# Editing a nanobody against a clostridial ACT domain-containing protein

The target is an ACT domain-containing protein from Clostridia, possibly a single domain of it.

Target sequence: MDINLYANLNQGIDSFLRVATTLRRKEITIKSISMITDNYKNTGMRLTIDEEETSVQEVINYMNKLYDVRDIEAQ

Starting nanobody sequence: QLQLVESGGGLVQAGGSMRLSCAASGSISNDIMGWHRQAPGKQRELVAAIVSSGSEYDDSVKGRFTISRDNTKNTVYLQMNSLKVEDTAVYYCARIEQDGGGLKYYWGQGTQVTVSS

The predicted pose of the binder on its target:
Amino acid sequence: MDINLYANLNQGIDSFLRVATTLRRKEITIKSISMITDNYKNTGMRLTIDEEETSVQEVINYMNKLYDVRDIEAQ
Amino acid sequence: QLQLVESGGGLVQAGGSMRLSCAASGSISNDIMGWHRQAPGKQRELVAAIVSSGSEYDDSVKGRFTISRDNTKNTVYLQMNSLKVEDTAVYYCARIEQDGGGLKYYWGQGTQVTVSS
């Protein structure tokens, strides 16, 4: 089953790359990842993982360790 | 050690198209790769990055440039459409890694793109 994770990014594409490189270093399989901008022009990201292959909570924990990534939500 | 060699640059008229290639000496299938550019007198800036199955772009090129990867050829591409004079720069391919909470870049030699009006 695919789960989408959303987060707000404080440093734009640099924060996005920090998430991407962190998950790559941890060898976490990501189905898709992209930056998003909401109606208030806030910069965020969405990533999609298969919860049967990857622990959603583990991914959230890695993302929470990054100083410029906030408001992580699973949907 | 991974080596990156850019090619495909040259002279093009505004409104035209060009495709840059970045040949890697080894596998890049799981790497985070980017294209950066440096115009005369300016700092090198990120143009596009490819991450696994997704890609992201600087706002100045969004909708006009496309980054892609061919893992069988260990090659990253930058397709550039609707080129503008302000796109004139040396374009660099990079492998992007995490280094102690920051980003570390491994650069190619660069290829010149010149857009004439």

The site combines a helical face, from target Ile13 to Arg25, with a loop and strand, from Ile30 to Met35. The binder is a 117-residue nanobody that meets it mainly through three loops, CDR1, CDR2 and CDR3. Numbering runs sequentially along each chain and follows no antibody scheme.

All structures and binding changes here are computed, and none has been checked by experiment. Each round edits the incumbent, the best design so far, and is judged against it.

## Round 1: Glu56→Asp/Gln98→Phe

Glu56→Asp/Gln98→Phe makes predicted binding weaker. In the incumbent, Glu56 of CDR2 hydrogen-bonds to the backbone of target Met35, and Gln98 of CDR3 to target Thr22. The variant has no reliable pose, but shorter aspartate may miss the first bond, and phenylalanine cannot form the second.

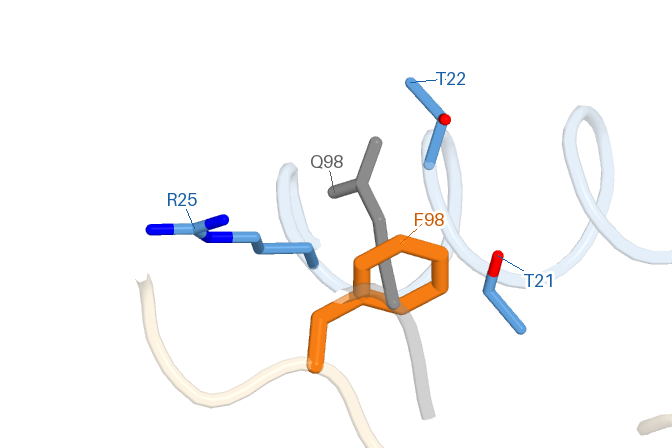
Gln98→Phe is overlaid on the earlier pose near target Thr21, Thr22 and Arg25, with the old side chain gray, the new orange and the target blue. Each close-up shows one of several predicted models, with close polar atoms joined by dashes; the text counts only contacts that most of the models share.

## Round 2: Glu56→Asp/Gln98→Ile

Glu56→Asp/Gln98→Ile is a predicted loser for binding. Again the variant cannot be placed with confidence. Isoleucine also lacks a polar group for target Thr22, although the shared Asp56 could explain both setbacks.

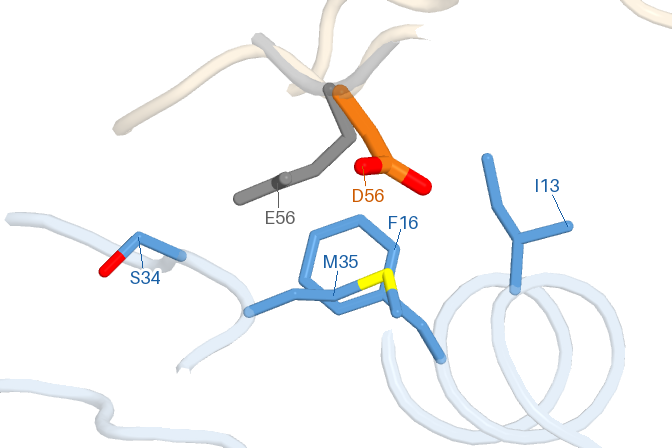
Glu56→Asp is overlaid on the earlier pose near target Ile13, Phe16, Ser34 and Met35.

## Round 3: Ser53→Gly

With Ser53→Gly, predicted binding rises sharply, and the edit is kept. Serine in this CDR2 position only grazes target residues 30 to 33, whereas glycine forms a backbone-to-backbone hydrogen bond with Ile33. Removing the side chain probably lets the loop approach the strand or bend to suit it.

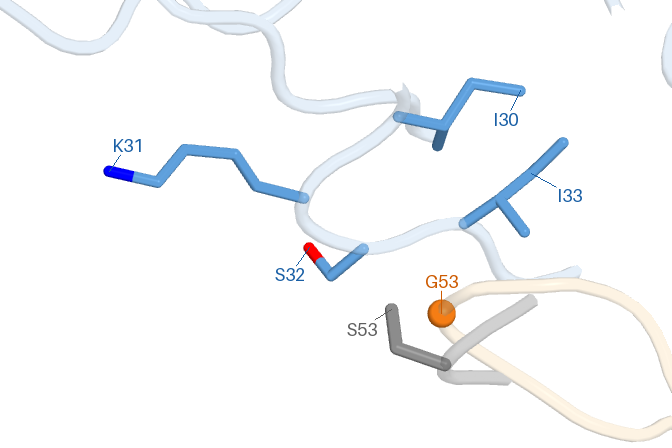
Ser53→Gly is shown beside target Ile30, Lys31, Ser32 and Ile33.

## Round 4: Ile32→Tyr/Glu56→Tyr

Ile32→Tyr/Glu56→Tyr makes modelled binding much weaker. Ile32 of CDR1 rests against target Ala20, Thr21 and Arg24, where a ring may not fit, and replacing Glu56 removes the carboxylate that bonds to target Met35. No dependable pose emerges, and neither edit can be singled out.

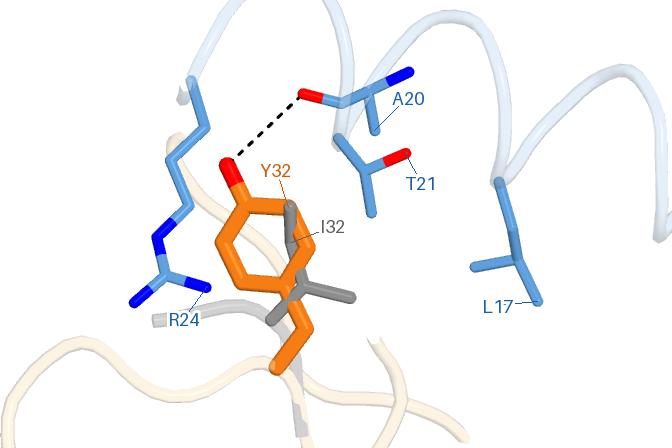
Ile32→Tyr is shown beside target Leu17, Ala20, Thr21 and Arg24.

## Round 5: Ala49→Ser/Ile96→Leu

Ala49→Ser/Ile96→Leu is a heavy loser for predicted binding. Ala49 of CDR2 and Ile96 of CDR3 only brush the target helix around Leu17, and the variant's placement is uncertain. These contacts do not explain so large a loss.

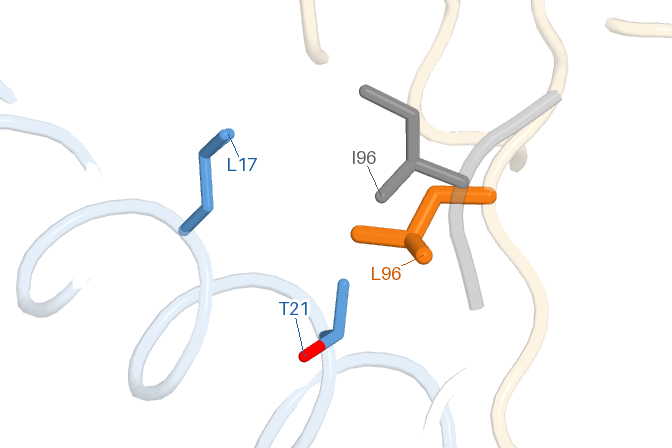
Ile96→Leu is overlaid on the earlier pose near target Leu17 and Thr21.

## Round 6: Asn30→Asp

With Asn30→Asp, computed binding stays about level, so the incumbent stands. Either residue in this CDR1 position lies against target Arg24 and hydrogen-bonds to it through the binder's backbone. The new charge may add little because binder Asp31 already forms a salt bridge with that arginine.

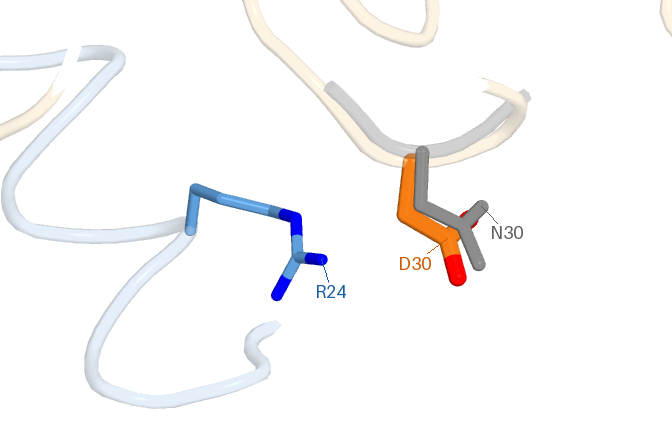
Asn30→Asp is shown beside target Arg24.

## Round 7: Val51→Asp

Val51→Asp makes predicted binding far weaker. Val51 of CDR2 sits against target Phe16 and Ile33, both hydrophobic. The variant gives no trustworthy pose, plausibly because burying a carboxylate there strips away its water without supplying a polar partner.

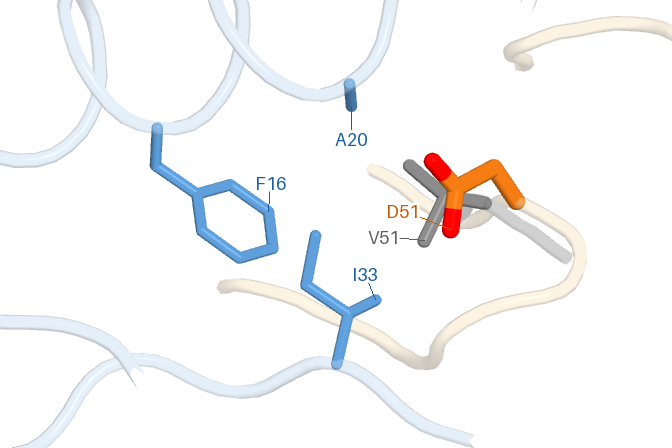
Val51→Asp is overlaid on the earlier pose near target Phe16, Ala20 and Ile33.

## Round 8: Ile32→Val/Glu97→Tyr

Ile32→Val/Glu97→Tyr is a predicted winner for binding, and both edits carry forward. Valine keeps target Ala20 and Thr21 but gives up Arg24, while position 97 in CDR3 only skims Thr21 before and after. Binder Gln98 gains hydrogen bonds to target Thr22 and the Arg18 backbone. The benefit may therefore come from better seating of CDR3, through either edit or both.

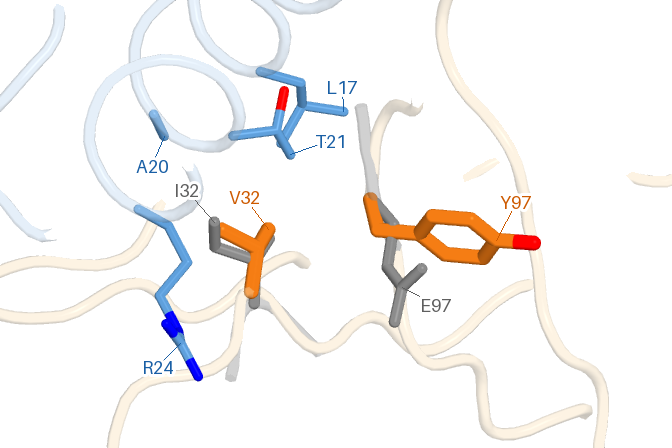
Ile32→Val/Glu97→Tyr is shown beside target Leu17, Ala20, Thr21 and Arg24.

## Round 9: Gly53→Leu

With Gly53→Leu, modelled binding drops steeply. The backbone bond to target Ile33 disappears, and leucine makes only glancing contact with Lys31. Its bulk probably holds the two backbones apart.

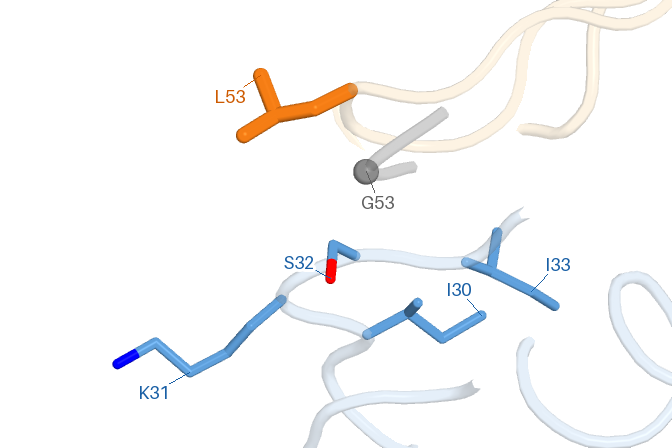
Gly53→Leu is shown beside target Ile30, Lys31, Ser32 and Ile33.

## Round 10: Glu56→Trp/Tyr57→Phe

Glu56→Trp/Tyr57→Phe makes predicted binding stronger, giving a new incumbent. Tryptophan retains contact with target Ile13 and Met35, though it loses Phe16 and the bond to the Met35 backbone. Tyr57 only brushes target Ile13, and Phe57 has no steady contact. Covering nonpolar side chains with a broad ring may outweigh the lost bond, but this round does not separate the edits.

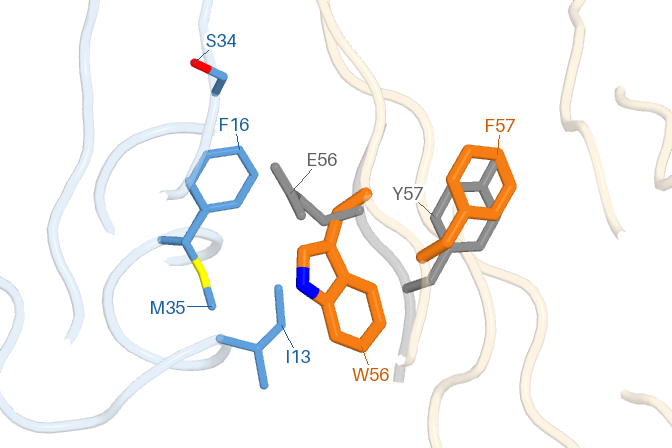
Glu56→Trp/Tyr57→Phe is shown beside target Ile13, Phe16, Ser34 and Met35.

## Round 11: Gly53→Asn

Gly53→Asn is a loser for computed binding. Asparagine hydrogen-bonds to the backbone of target Lys31 and leans on Ser32, but the Ile33 bond is gone. The new contacts apparently cannot replace direct pairing of the backbones.

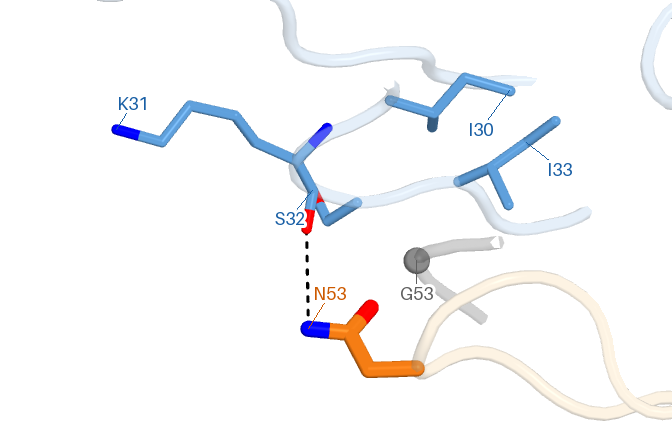
Gly53→Asn is shown beside target Ile30, Lys31, Ser32 and Ile33.

## Round 12: Ile96→Ser/Leu103→His

With Ile96→Ser/Leu103→His, predicted binding drops sharply. In the incumbent's CDR3, Leu103 lies against target Asp14 and Leu17, and Ile96 grazes Leu17 and Thr21. Both replacements are more polar and may spoil the hydrophobic cover over Leu17, although no reliable pose shows this.

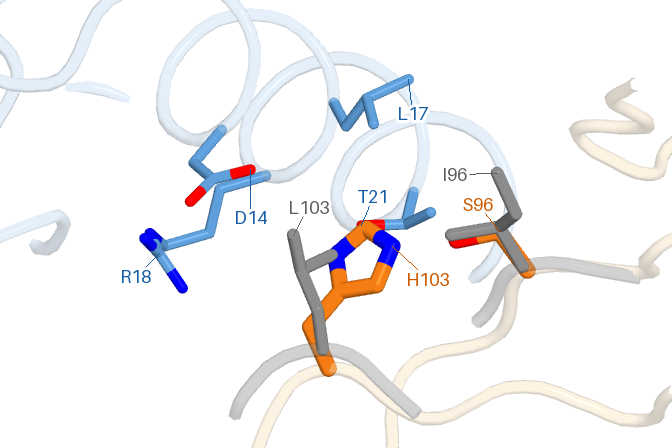
Ile96→Ser/Leu103→His is overlaid on the earlier pose near target Asp14, Leu17, Arg18 and Thr21.

## Round 13: Trp56→Ser

Trp56→Ser makes modelled binding much weaker. Serine still touches target Ile13 and Met35 and adds Phe16, so the list of partners does not explain the loss. The likely difference is area, since serine buries far less nonpolar surface than tryptophan.

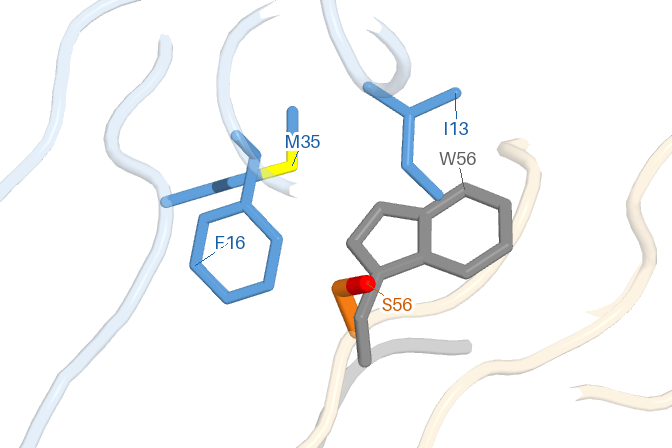
Trp56→Ser is shown beside target Ile13, Phe16 and Met35.

## Round 14: Gly53→Ala/Trp56→Leu

Gly53→Ala/Trp56→Leu loses by a wide margin in predicted binding. Alanine lacks the bond to target Ile33 and scarcely reaches Lys31. Leucine keeps target Ile13 but trades Met35 for Phe16, and binder Leu46 loses its own contact with Ile13. Either edit could be responsible.

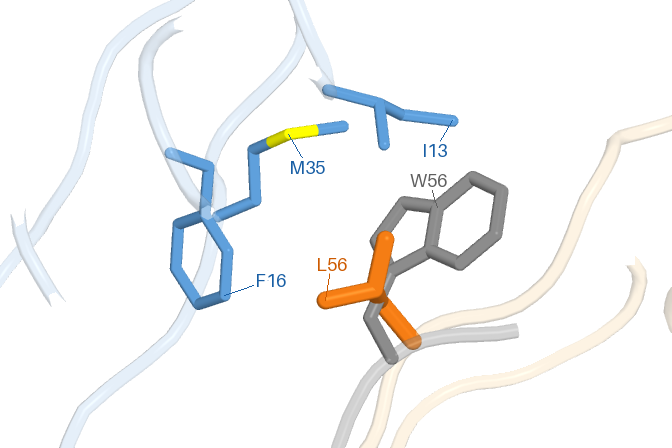
Trp56→Leu is shown beside target Ile13, Phe16 and Met35.

## Round 15: Val32→Thr/Leu103→Lys

With Val32→Thr/Leu103→Lys, computed binding falls steeply. Threonine puts a hydroxyl where valine meets target Ala20 and Thr21, and lysine puts a charge where leucine meets Asp14 and Leu17. The pose is unresolved, but any attraction to Asp14 seems too small to rescue the pair.

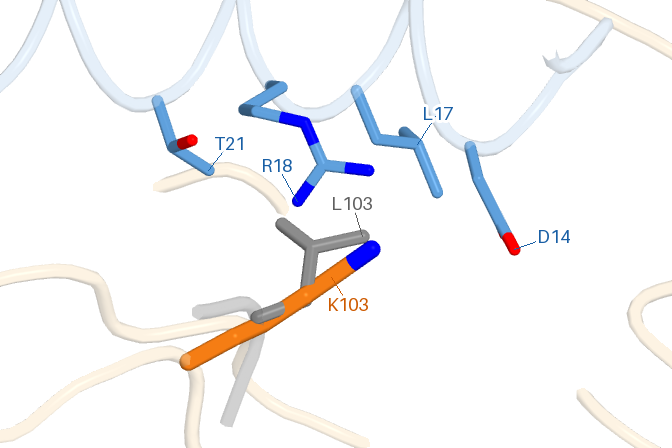
Leu103→Lys is overlaid on the earlier pose near target Asp14, Leu17, Arg18 and Thr21.

## Round 16: Trp56→Arg

Trp56→Arg makes predicted binding far weaker. Arginine keeps target Ile13 and Met35 and adds Phe16, but brings a charge to this nonpolar patch. Elsewhere, binder Asp31 loses its salt bridge to target Arg24, and Gly53 its bond to target Ile33, suggesting that the disturbance spreads across the interface.

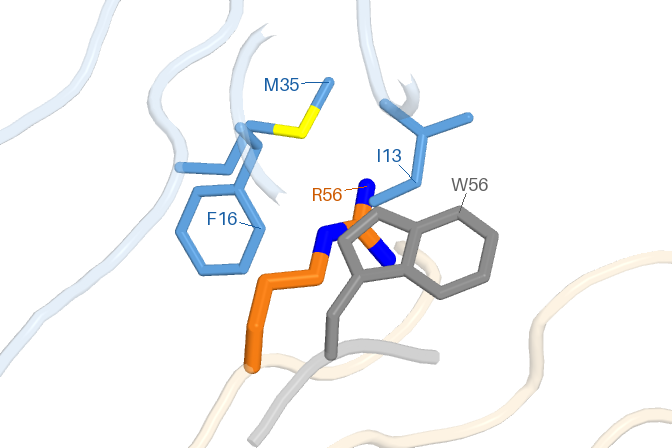
Trp56→Arg is shown beside target Ile13, Phe16 and Met35.

## The final design and what the target favors

The best design comes from round 10 and is predicted to bind far better than the start. It carries Ile32→Val/Ser53→Gly/Glu56→Trp/Tyr57→Phe/Glu97→Tyr.

Final sequence: QLQLVESGGGLVQAGGSMRLSCAASGSISNDVMGWHRQAPGKQRELVAAIVSGGSWFDDSVKGRFTISRDNTKNTVYLQMNSLKVEDTAVYYCARIYQDGGGLKYYWGQGTQVTVSS

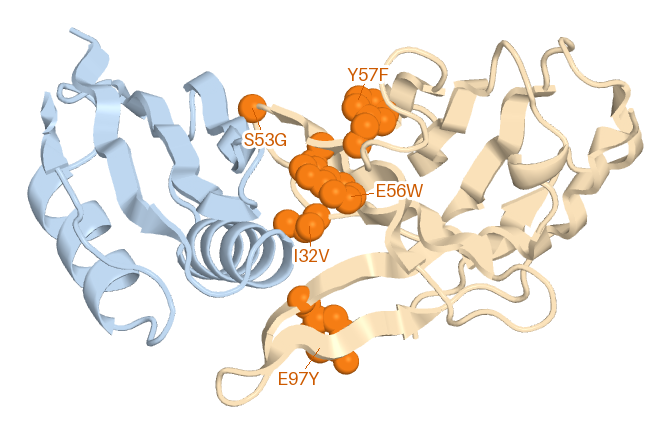
The final complex shows the target in pale blue and the binder in pale orange, with side chains that differ from the start as orange spheres.

The predictions most clearly favor two features of CDR2: glycine at 53, whose backbone pairs with target Ile33, and tryptophan at 56, covering target Ile13 and Met35. Along the helix, they favor aliphatic side chains, with binder Val32 and Val51 around target Ala20 and Leu103 on target Leu17. Polar contacts complete the modelled interface: binder Asn30 and Asp31 hold target Arg24, while Gln98 hydrogen-bonds to target Thr21, Thr22 and the Arg18 backbone. The preferences at 32, 98 and 103 are less certain because they rest on paired edits.

The predictions argue against adding a side chain at 53, placing aspartate at 51, or putting a small or positively charged residue at 56. They also counsel caution with the lightly contacting pair at 49 and 96, where modest edits made together are costly.